# Designing an antibody Fv against a bacterial DUF2203 family protein

Target, a bacterial DUF2203 family protein: MAEYKTKRIFTYEEALEALPQVQKITTEAIQEISVLAAQIFALRDEDQKKRYEKQQAVIVNNWVQTLEQMGCEVKGLWLVDFDNGEGYYCWQYPESNLEYFHGYTEGFAGRSKLF

Starting Fv, numbered sequentially along each chain: VH: DVQLQESGPSLVKPSQTLSLTCSVTGDSESVRAVSWIRKFPGNRLEYMGYVTRRGSKNYNPSLKSRISITRDTSKNQYYLDLNSVTTEDTATYYCANGSLEYWGQGTLVTVSA VL: DIVLTQSPATLSVTPGNSVSLSCRASQSVGQFLHWYQQKSHESPRLLIKAASLRVSGIPSRFSGSGSGTDFTLSINSVETEDFGMYFCQQGSSDPLTFGGGTKLEIK

A model of the two together, with the target as the first chain:
Amino acid sequence: MAEYKTKRIFTYEEALEALPQVQKITTEAIQEISVLAAQIFALRDEDQKKRYEKQQAVIVNNWVQTLEQMGCEVKGLWLVDFDNGEGYYCWQYPESNLEYFHGYTEGFAGRSKLF
Amino acid sequence: DVQLQESGPSLVKPSQTLSLTCSVTGDSESVRAVSWIRKFPGNRLEYMGYVTRRGSKNYNPSLKSRISITRDTSKNQYYLDLNSVTTEDTATYYCANGSLEYWGQGTLVTVSA
Amino acid sequence: DIVLTQSPATLSVTPGNSVSLSCRASQSVGQFLHWYQQKSHESPRLLIKAASLRVSGIPSRFSGSGSGTDFTLSINSVETEDFGMYFCQQGSSDPLTFGGGTKLEIK
Repeated sequence: MAEYKTKRIFTYEEALEALPQVQKITTEAIQEISVLAAQIFALRDEDQKKRYEKQQAVIVNNWVQTLEQMGCEVKGLWLVDFDNGEGYYCWQYPESNLEYFHGYTEGFAGRSKLF
Repeated sequence: DVQLQESGPSLVKPSQTLSLTCSVTGDSESVRAVSWIRKFPGNRLEYMGYVTRRGSKNYNPSLKSRISITRDTSKNQYYLDLNSVTTEDTATYYCANGSLEYWGQGTLVTVSA
Repeated sequence: DIVLTQSPATLSVTPGNSVSLSCRASQSVGQFLHWYQQKSHESPRLLIKAASLRVSGIPSRFSGSGSGTDFTLSINSVETEDFGMYFCQQGSSDPLTFGGGTKLEIK
């Protein structure tokens, strides 16, 4: 018996209001990942590489949790969807605006411009 | 909190219409679309289609001539009708939300003479 | 339709050991590959979305990797509650499709 938590539904205006924070959170996560990636690239010790890769996984998990607490759906690295009741307004880092929509099964590849 | 649950007959005769109901309880307005998925004997899963609360639909082309997915928003119920069934339609039927994260418990439907 | 081929069909493991389950797509699905667990008499449970993103509440012993056509679900130190069916599902191209499943069973 599964109980599921309520998910947020966005209007376009609500998603657009959320977008600057989504962009900020995502940029910060990418920057932290990049610092660790540079450190991993320089290492020869496999145990040390694994520890940094674990840290990267923590950063990604925190990014996912933060966006989901805002009511967004994370659909991949670095893809964020806003459920509007008919499908998703779709944003991918580093897009500057919220310009795309796709239905529940059409996926990222099936997205189309809103205007 | 939200729950989904399938209901309907467990036995349907060939050539008839299989009709199932998905009931959404709790904060039911938070479920904006319901998908139907079936699992055949042998564990093969098939996505069937969805309907949104506003009535938008998308059906798997393999079923498009036989399937209808509808809803009654006043009852928070979503319906699957599959016409002209054969024994090959025997499966466990699930309803789920649009992102396939929330699932009902499933109901076995046997199509047999 | 995109065909997802899971291997092996059955995987026997002693609790405490680690396993890897394979899913291969007939064409690229990018990162849009998801993993579900289904135990006997239960509904599918989403474990990993988008190849590598663990869903909230899923134990850290589950991890996913891959992109394009080749994907792996790894379970470190299998526990007795992990036995059951595992399915991959692609969300890149309509219609959504599922793999044939891998049965994880006690050795």

All structures and binding effects described here are computed, not measured.

## Variant 1

Is this binder improved by heavy R32Y/S56R?

Result: It appears not; predicted binding is about the same. In CDR-H1, Y32 rests on target I9 and G85, as the arginine did. In CDR-H2, R56 trades serine's hydrogen bond to target E86 for packing against E86 and F101 and a salt bridge to E106. The starting design remains the current lead.

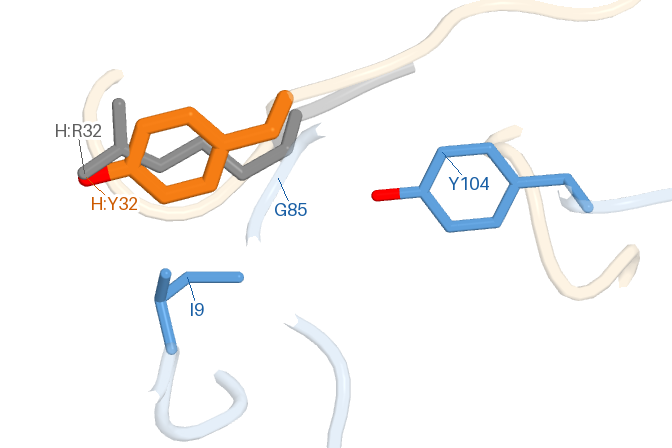
Heavy R32Y near target I9, G85 and Y104, with the old side chain gray, the new one orange and target residues blue. The close-ups each come from a single predicted structure, whose polar contacts are dashed; the description keeps to bonds found in a majority of the models.

## Variant 2

Is heavy S56R alone worse at binding than the current lead?

Result: No, it is predicted to be better. Long, positively charged arginine seems to suit this acidic patch, again lying along target E86 and F101 and pairing with E106. Heavy Y50 also gains a hydrogen bond to E106. The swap is kept. R32Y apparently cancels this benefit in variant 1, though the contacts do not show how.

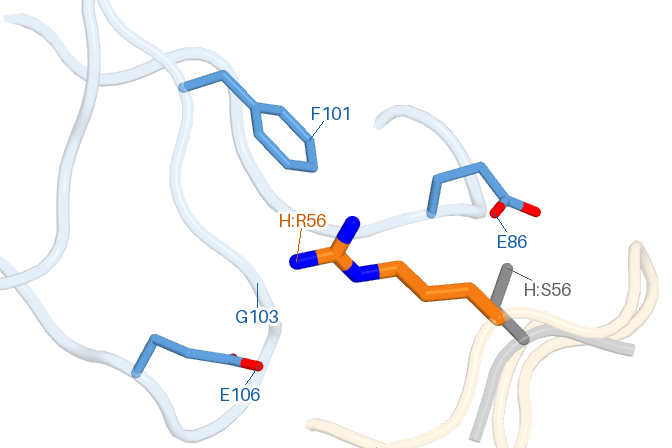
Heavy S56R with target E86, F101, G103 and E106.

## Variant 3

Are heavy R54K/S99Y and light K49R likely to hurt the interaction?

Result: Yes, predicted binding is far worse. Heavy K54 still touches target E86, and Y99 in CDR-H3 presses on Y88, which serine only grazed. In the light framework, R49 keeps the salt bridge to target E68 but loses lysine's packing and backbone hydrogen bond at V74. The binder shifts, and the heavy N-terminus loses contact with target E3 and Y4. Added bulk may be responsible, but no swap is isolated. All are dropped.

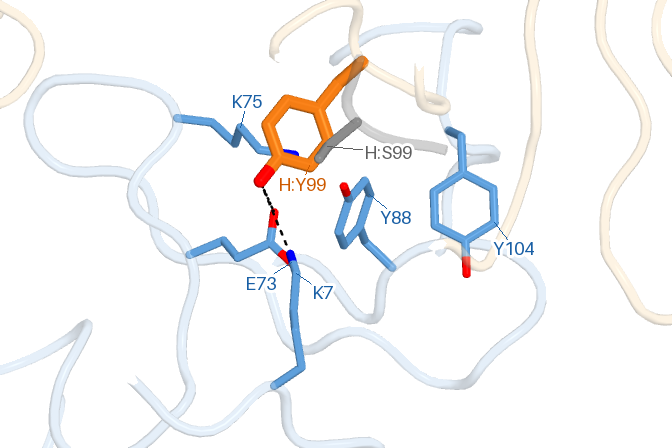
Heavy S99Y with target K7, E73, K75, Y88 and Y104.

## Variant 4

Do heavy D27H and light L53W/S92K improve the binder?

Result: It appears not; modelled binding worsens greatly. Heavy H27 loses aspartate's contact with target T6. In CDR-L2, W53 covers leucine's footprint on target V64, G76 and L77 and adds W63 and V74. In CDR-L3, K92 gains backbone hydrogen bonds to target F108 and A109. The heavy N-terminus again loses E3 and Y4. New contacts are no guarantee of a better design, and the current lead stays.

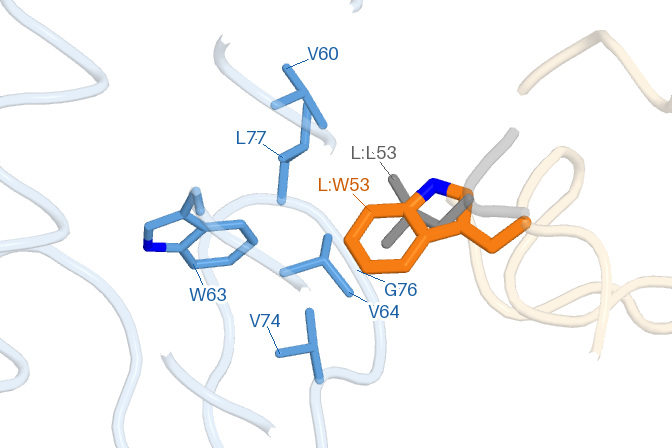
Light L53W with target V60, W63, V64, V74, G76 and L77.

## Variant 5

Does light S92Y/D94G bind worse than the current lead?

Result: No, it is expected to bind better. Where serine hardly reached the target, Y92 lies against F108 and A109 and bonds to them backbone to backbone. G94 removes a negative charge beside target E106 and forms a backbone hydrogen bond with it. Closer backbone pairing and less repulsion plausibly both help. Both swaps carry forward.

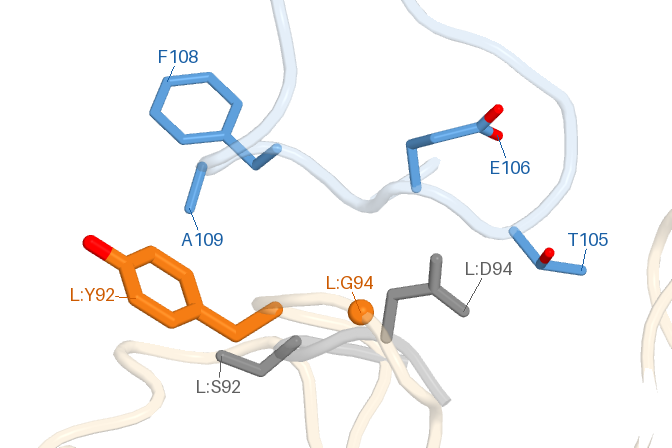
Light S92Y/D94G with target T105, E106, F108 and A109.

## Variant 6

Is light L53V likely to weaken the interaction?

Result: Yes, the prediction is weaker binding. Leucine touches target G76 in the current lead, whereas the shorter valine touches V64. Light Q31 also loses its packing on G76, and light K49 its hydrogen bond to the target V74 backbone. In this setting, the swap seems to loosen the neighbouring contacts, and it is not kept.

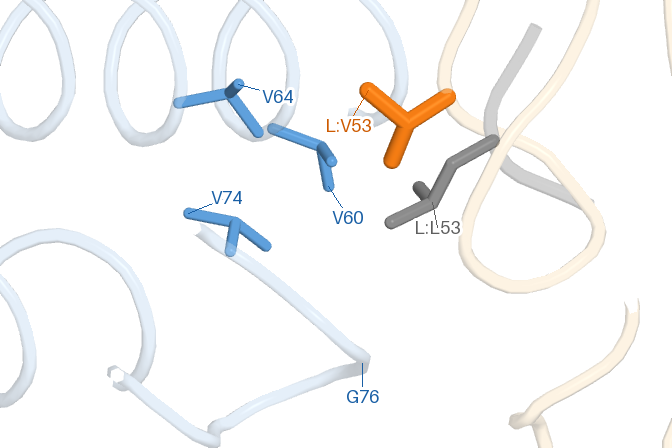
Light L53V with target V60, V64, V74 and G76.

## Variant 7

Is the binder improved by heavy G98A and light F32Q/Y92P?

Result: It appears not; computed binding falls sharply. Heavy A98 gains contact with target Y104. In CDR-L1, Q32 gives up phenylalanine's hydrophobic contacts with target L79 and F108 and bonds to the K75 backbone instead. Light P92 loses the backbone bonds to F108 and A109, consistent with proline's rigid ring and missing amide hydrogen. Either loss could explain the drop. The current lead stands.

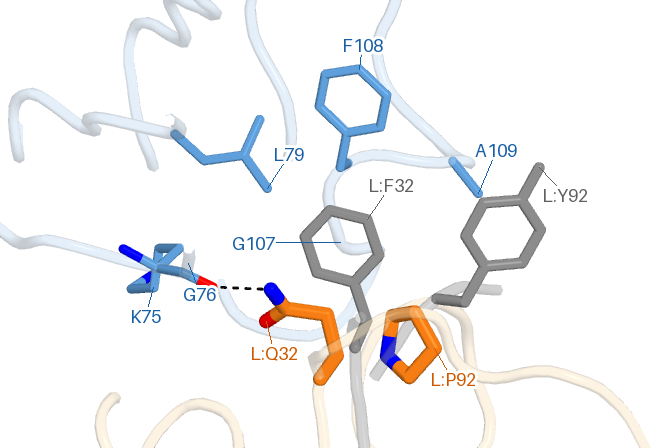
Light F32Q/Y92P with target K75, G76, L79, G107, F108 and A109.

## Variant 8

Is light Q31T/F32I a worse binder than the current lead?

Result: No, it is predicted to be better. T31 sheds glutamine's packing on target G76 and L77 but keeps the hydrogen bond to the L77 backbone. I32 preserves the hydrophobic contacts with L79 and F108. Light H34 now reaches target K75, and light A50 reaches K75 and G76, so the smaller side chains may let the surfaces settle closer. Both swaps are kept.

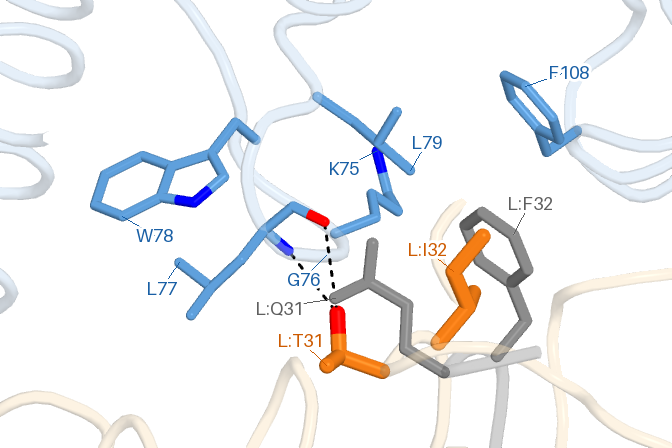
Light Q31T/F32I with target K75, G76, L77, W78, L79 and F108.

## Variant 9

Would heavy R32Y/G98D and light L53V hurt the interaction?

Result: No, they are expected to help. Heavy Y32 adds target K7 to its contacts with I9 and G85. Where glycine made little contact, heavy D98 touches target Y104 and takes over the K7 salt bridge from heavy E101, despite sitting near the like charge of target D83. Light V53 touches target V64, as leucine does by now. Neither R32Y nor L53V helps in the earlier variants, so the gain may come from G98D or from the changed surroundings. All three carry forward.

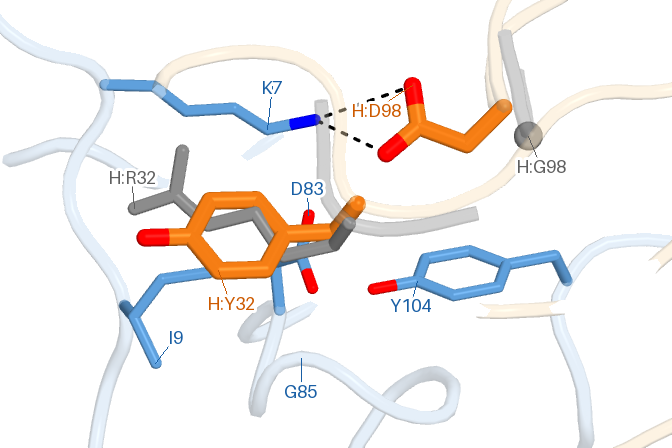
Heavy R32Y/G98D with target K7, I9, D83, G85 and Y104.

## Variant 10

Does heavy E29D/Y32R/R56K improve the binder?

Result: It appears not; predicted binding hardly changes. Position 29 has no lasting target contact either way. R32 leaves target K7 and G85, keeps I9, and gains Y104 and a salt bridge to D83. K56 bonds to the target E86 backbone but loses F101 and the E106 salt bridge. Gains and losses may cancel, and the current lead stays.

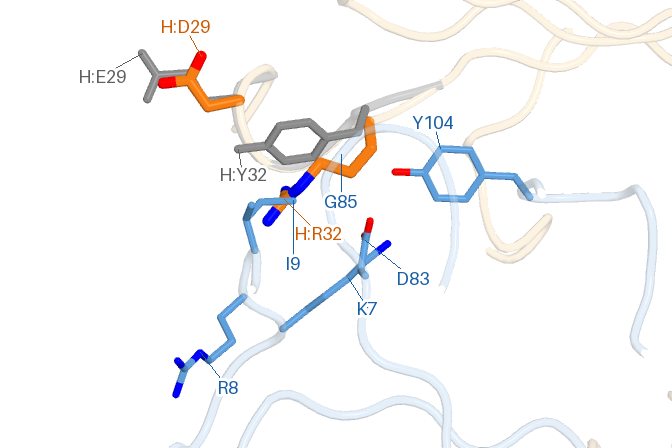
Heavy E29D/Y32R with target K7, R8, I9, D83, G85 and Y104.

## Variant 11

Do heavy D98S and light G91A bind worse than the current lead?

Result: No, the two designs are predicted to be comparable. Heavy S98 still touches target Y104, losing both the attraction to K7 and the repulsion from D83, which may roughly balance. Light A91, like glycine, only brushes target G107 and F108. The salt bridge looks dispensable, but neither swap is adopted.

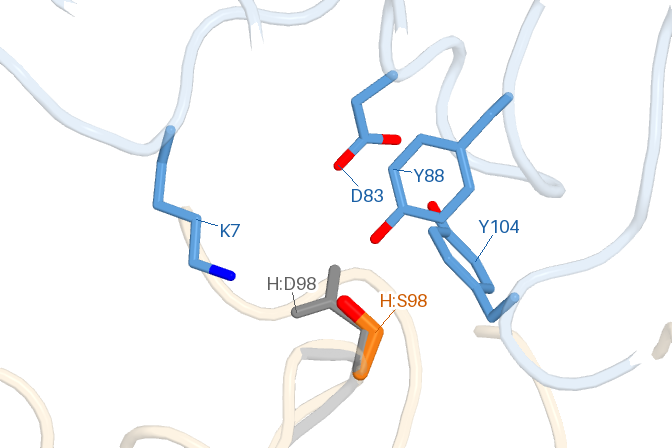
Heavy D98S with target K7, D83, Y88 and Y104.

## Variant 12

Is heavy D27L likely to harm binding?

Result: No, the modelled interaction stays about the same. Leucine cannot make aspartate's hydrogen bond to target Y4 but still rests against it, suggesting that this bond contributes little. The current lead keeps D27.

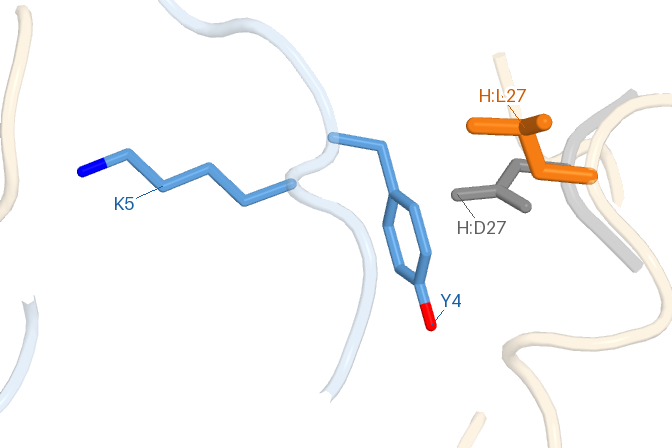
Heavy D27L with target Y4 and K5.

## Variant 13

Is the binder improved by heavy S30N and light Y92F?

Result: It appears not; computed binding is much the same. Heavy N30 touches target K7 as serine did. Light F92 keeps the packing and backbone bonds at target F108 and A109, so tyrosine's hydroxyl seems unnecessary. Neither swap is kept.

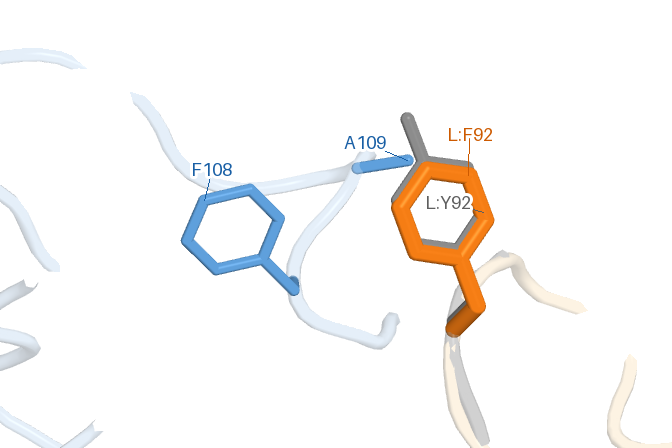
Light Y92F with target F108 and A109.

## Variant 14

Is light Y92Q worse at binding than the current lead?

Result: No, their predicted binding is comparable. Glutamine loses the ring's packing on target F108 and A109 but retains the backbone bonds, and light G91 adds its own to F108. The backbone probably matters more here than the ring. Y92 stays.

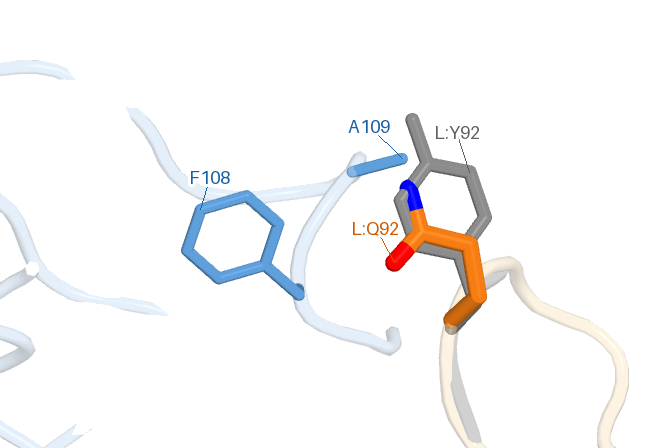
Light Y92Q with target F108 and A109.

## Variant 15

Are heavy T52V and light T31L likely to hurt the interaction?

Result: Yes, binding is predicted to be far worse. Heavy V52 still touches target E86 and Y104 but lacks the hydroxyl that bonded to E86. Light L31 touches target L77 without bonding to its backbone. Heavy R56 forms new bonds to E86 and leaves F101, while light H34 loses target K75. The lost threonine hydrogen bonds are the likely cause, though their effects cannot be separated. Both swaps are dropped.

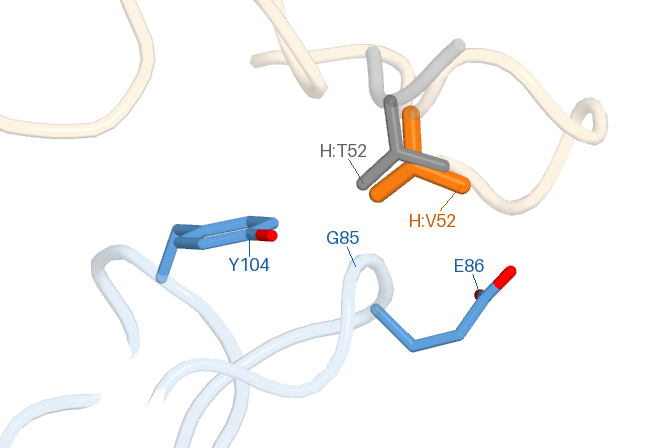
Heavy T52V with target G85, E86 and Y104.

## What this target wants

The best design is variant 9, predicted to bind far better than the start, with a confidently modelled interface. It carries heavy R32Y/S56R/G98D and light Q31T/F32I/L53V/S92Y/D94G.

Final sequence: VH: DVQLQESGPSLVKPSQTLSLTCSVTGDSESVYAVSWIRKFPGNRLEYMGYVTRRGRKNYNPSLKSRISITRDTSKNQYYLDLNSVTTEDTATYYCANDSLEYWGQGTLVTVSA VL: DIVLTQSPATLSVTPGNSVSLSCRASQSVGTILHWYQQKSHESPRLLIKAASVRVSGIPSRFSGSGSGTDFTLSINSVETEDFGMYFCQQGYSGPLTFGGGTKLEIK

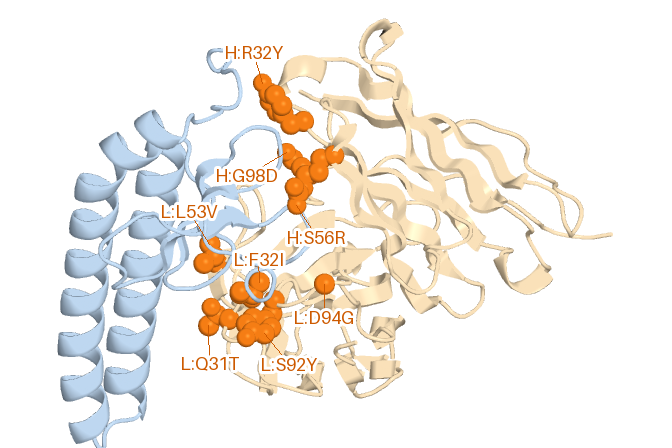
The final complex, with the target pale blue, the binder pale orange and side chains that differ from the start as orange spheres.

Around target E86 and Y104 to E106, the predictions favor arginine at heavy 56, the one swap that helps on its own, and a hydrogen-bonding threonine at heavy 52. Heavy Y47 and Y50 add packing and hydrogen bonds, though neither is varied.

On the light chain, they favor backbone pairing with target E106, F108 and A109, using glycine at 94 and tyrosine, phenylalanine or glutamine at 92. They also favor a small hydrogen-bonding residue at light 31 for target L77, a compact hydrophobic one at light 32 for L79 and F108, and retaining light K49 opposite E68. Heavy 27, 30, 32 and 98 appear more tolerant, while the effect of valine at light 53 may depend on its neighbours.

The predictions argue against a negative charge at light 94, proline at light 92, a polar residue at light 32, replacing heavy T52 and light T31 with nonpolar residues, and large aromatics at heavy 99 or light 53. Each warning comes from combined swaps, so it is a caution about that position and not proof against a single residue.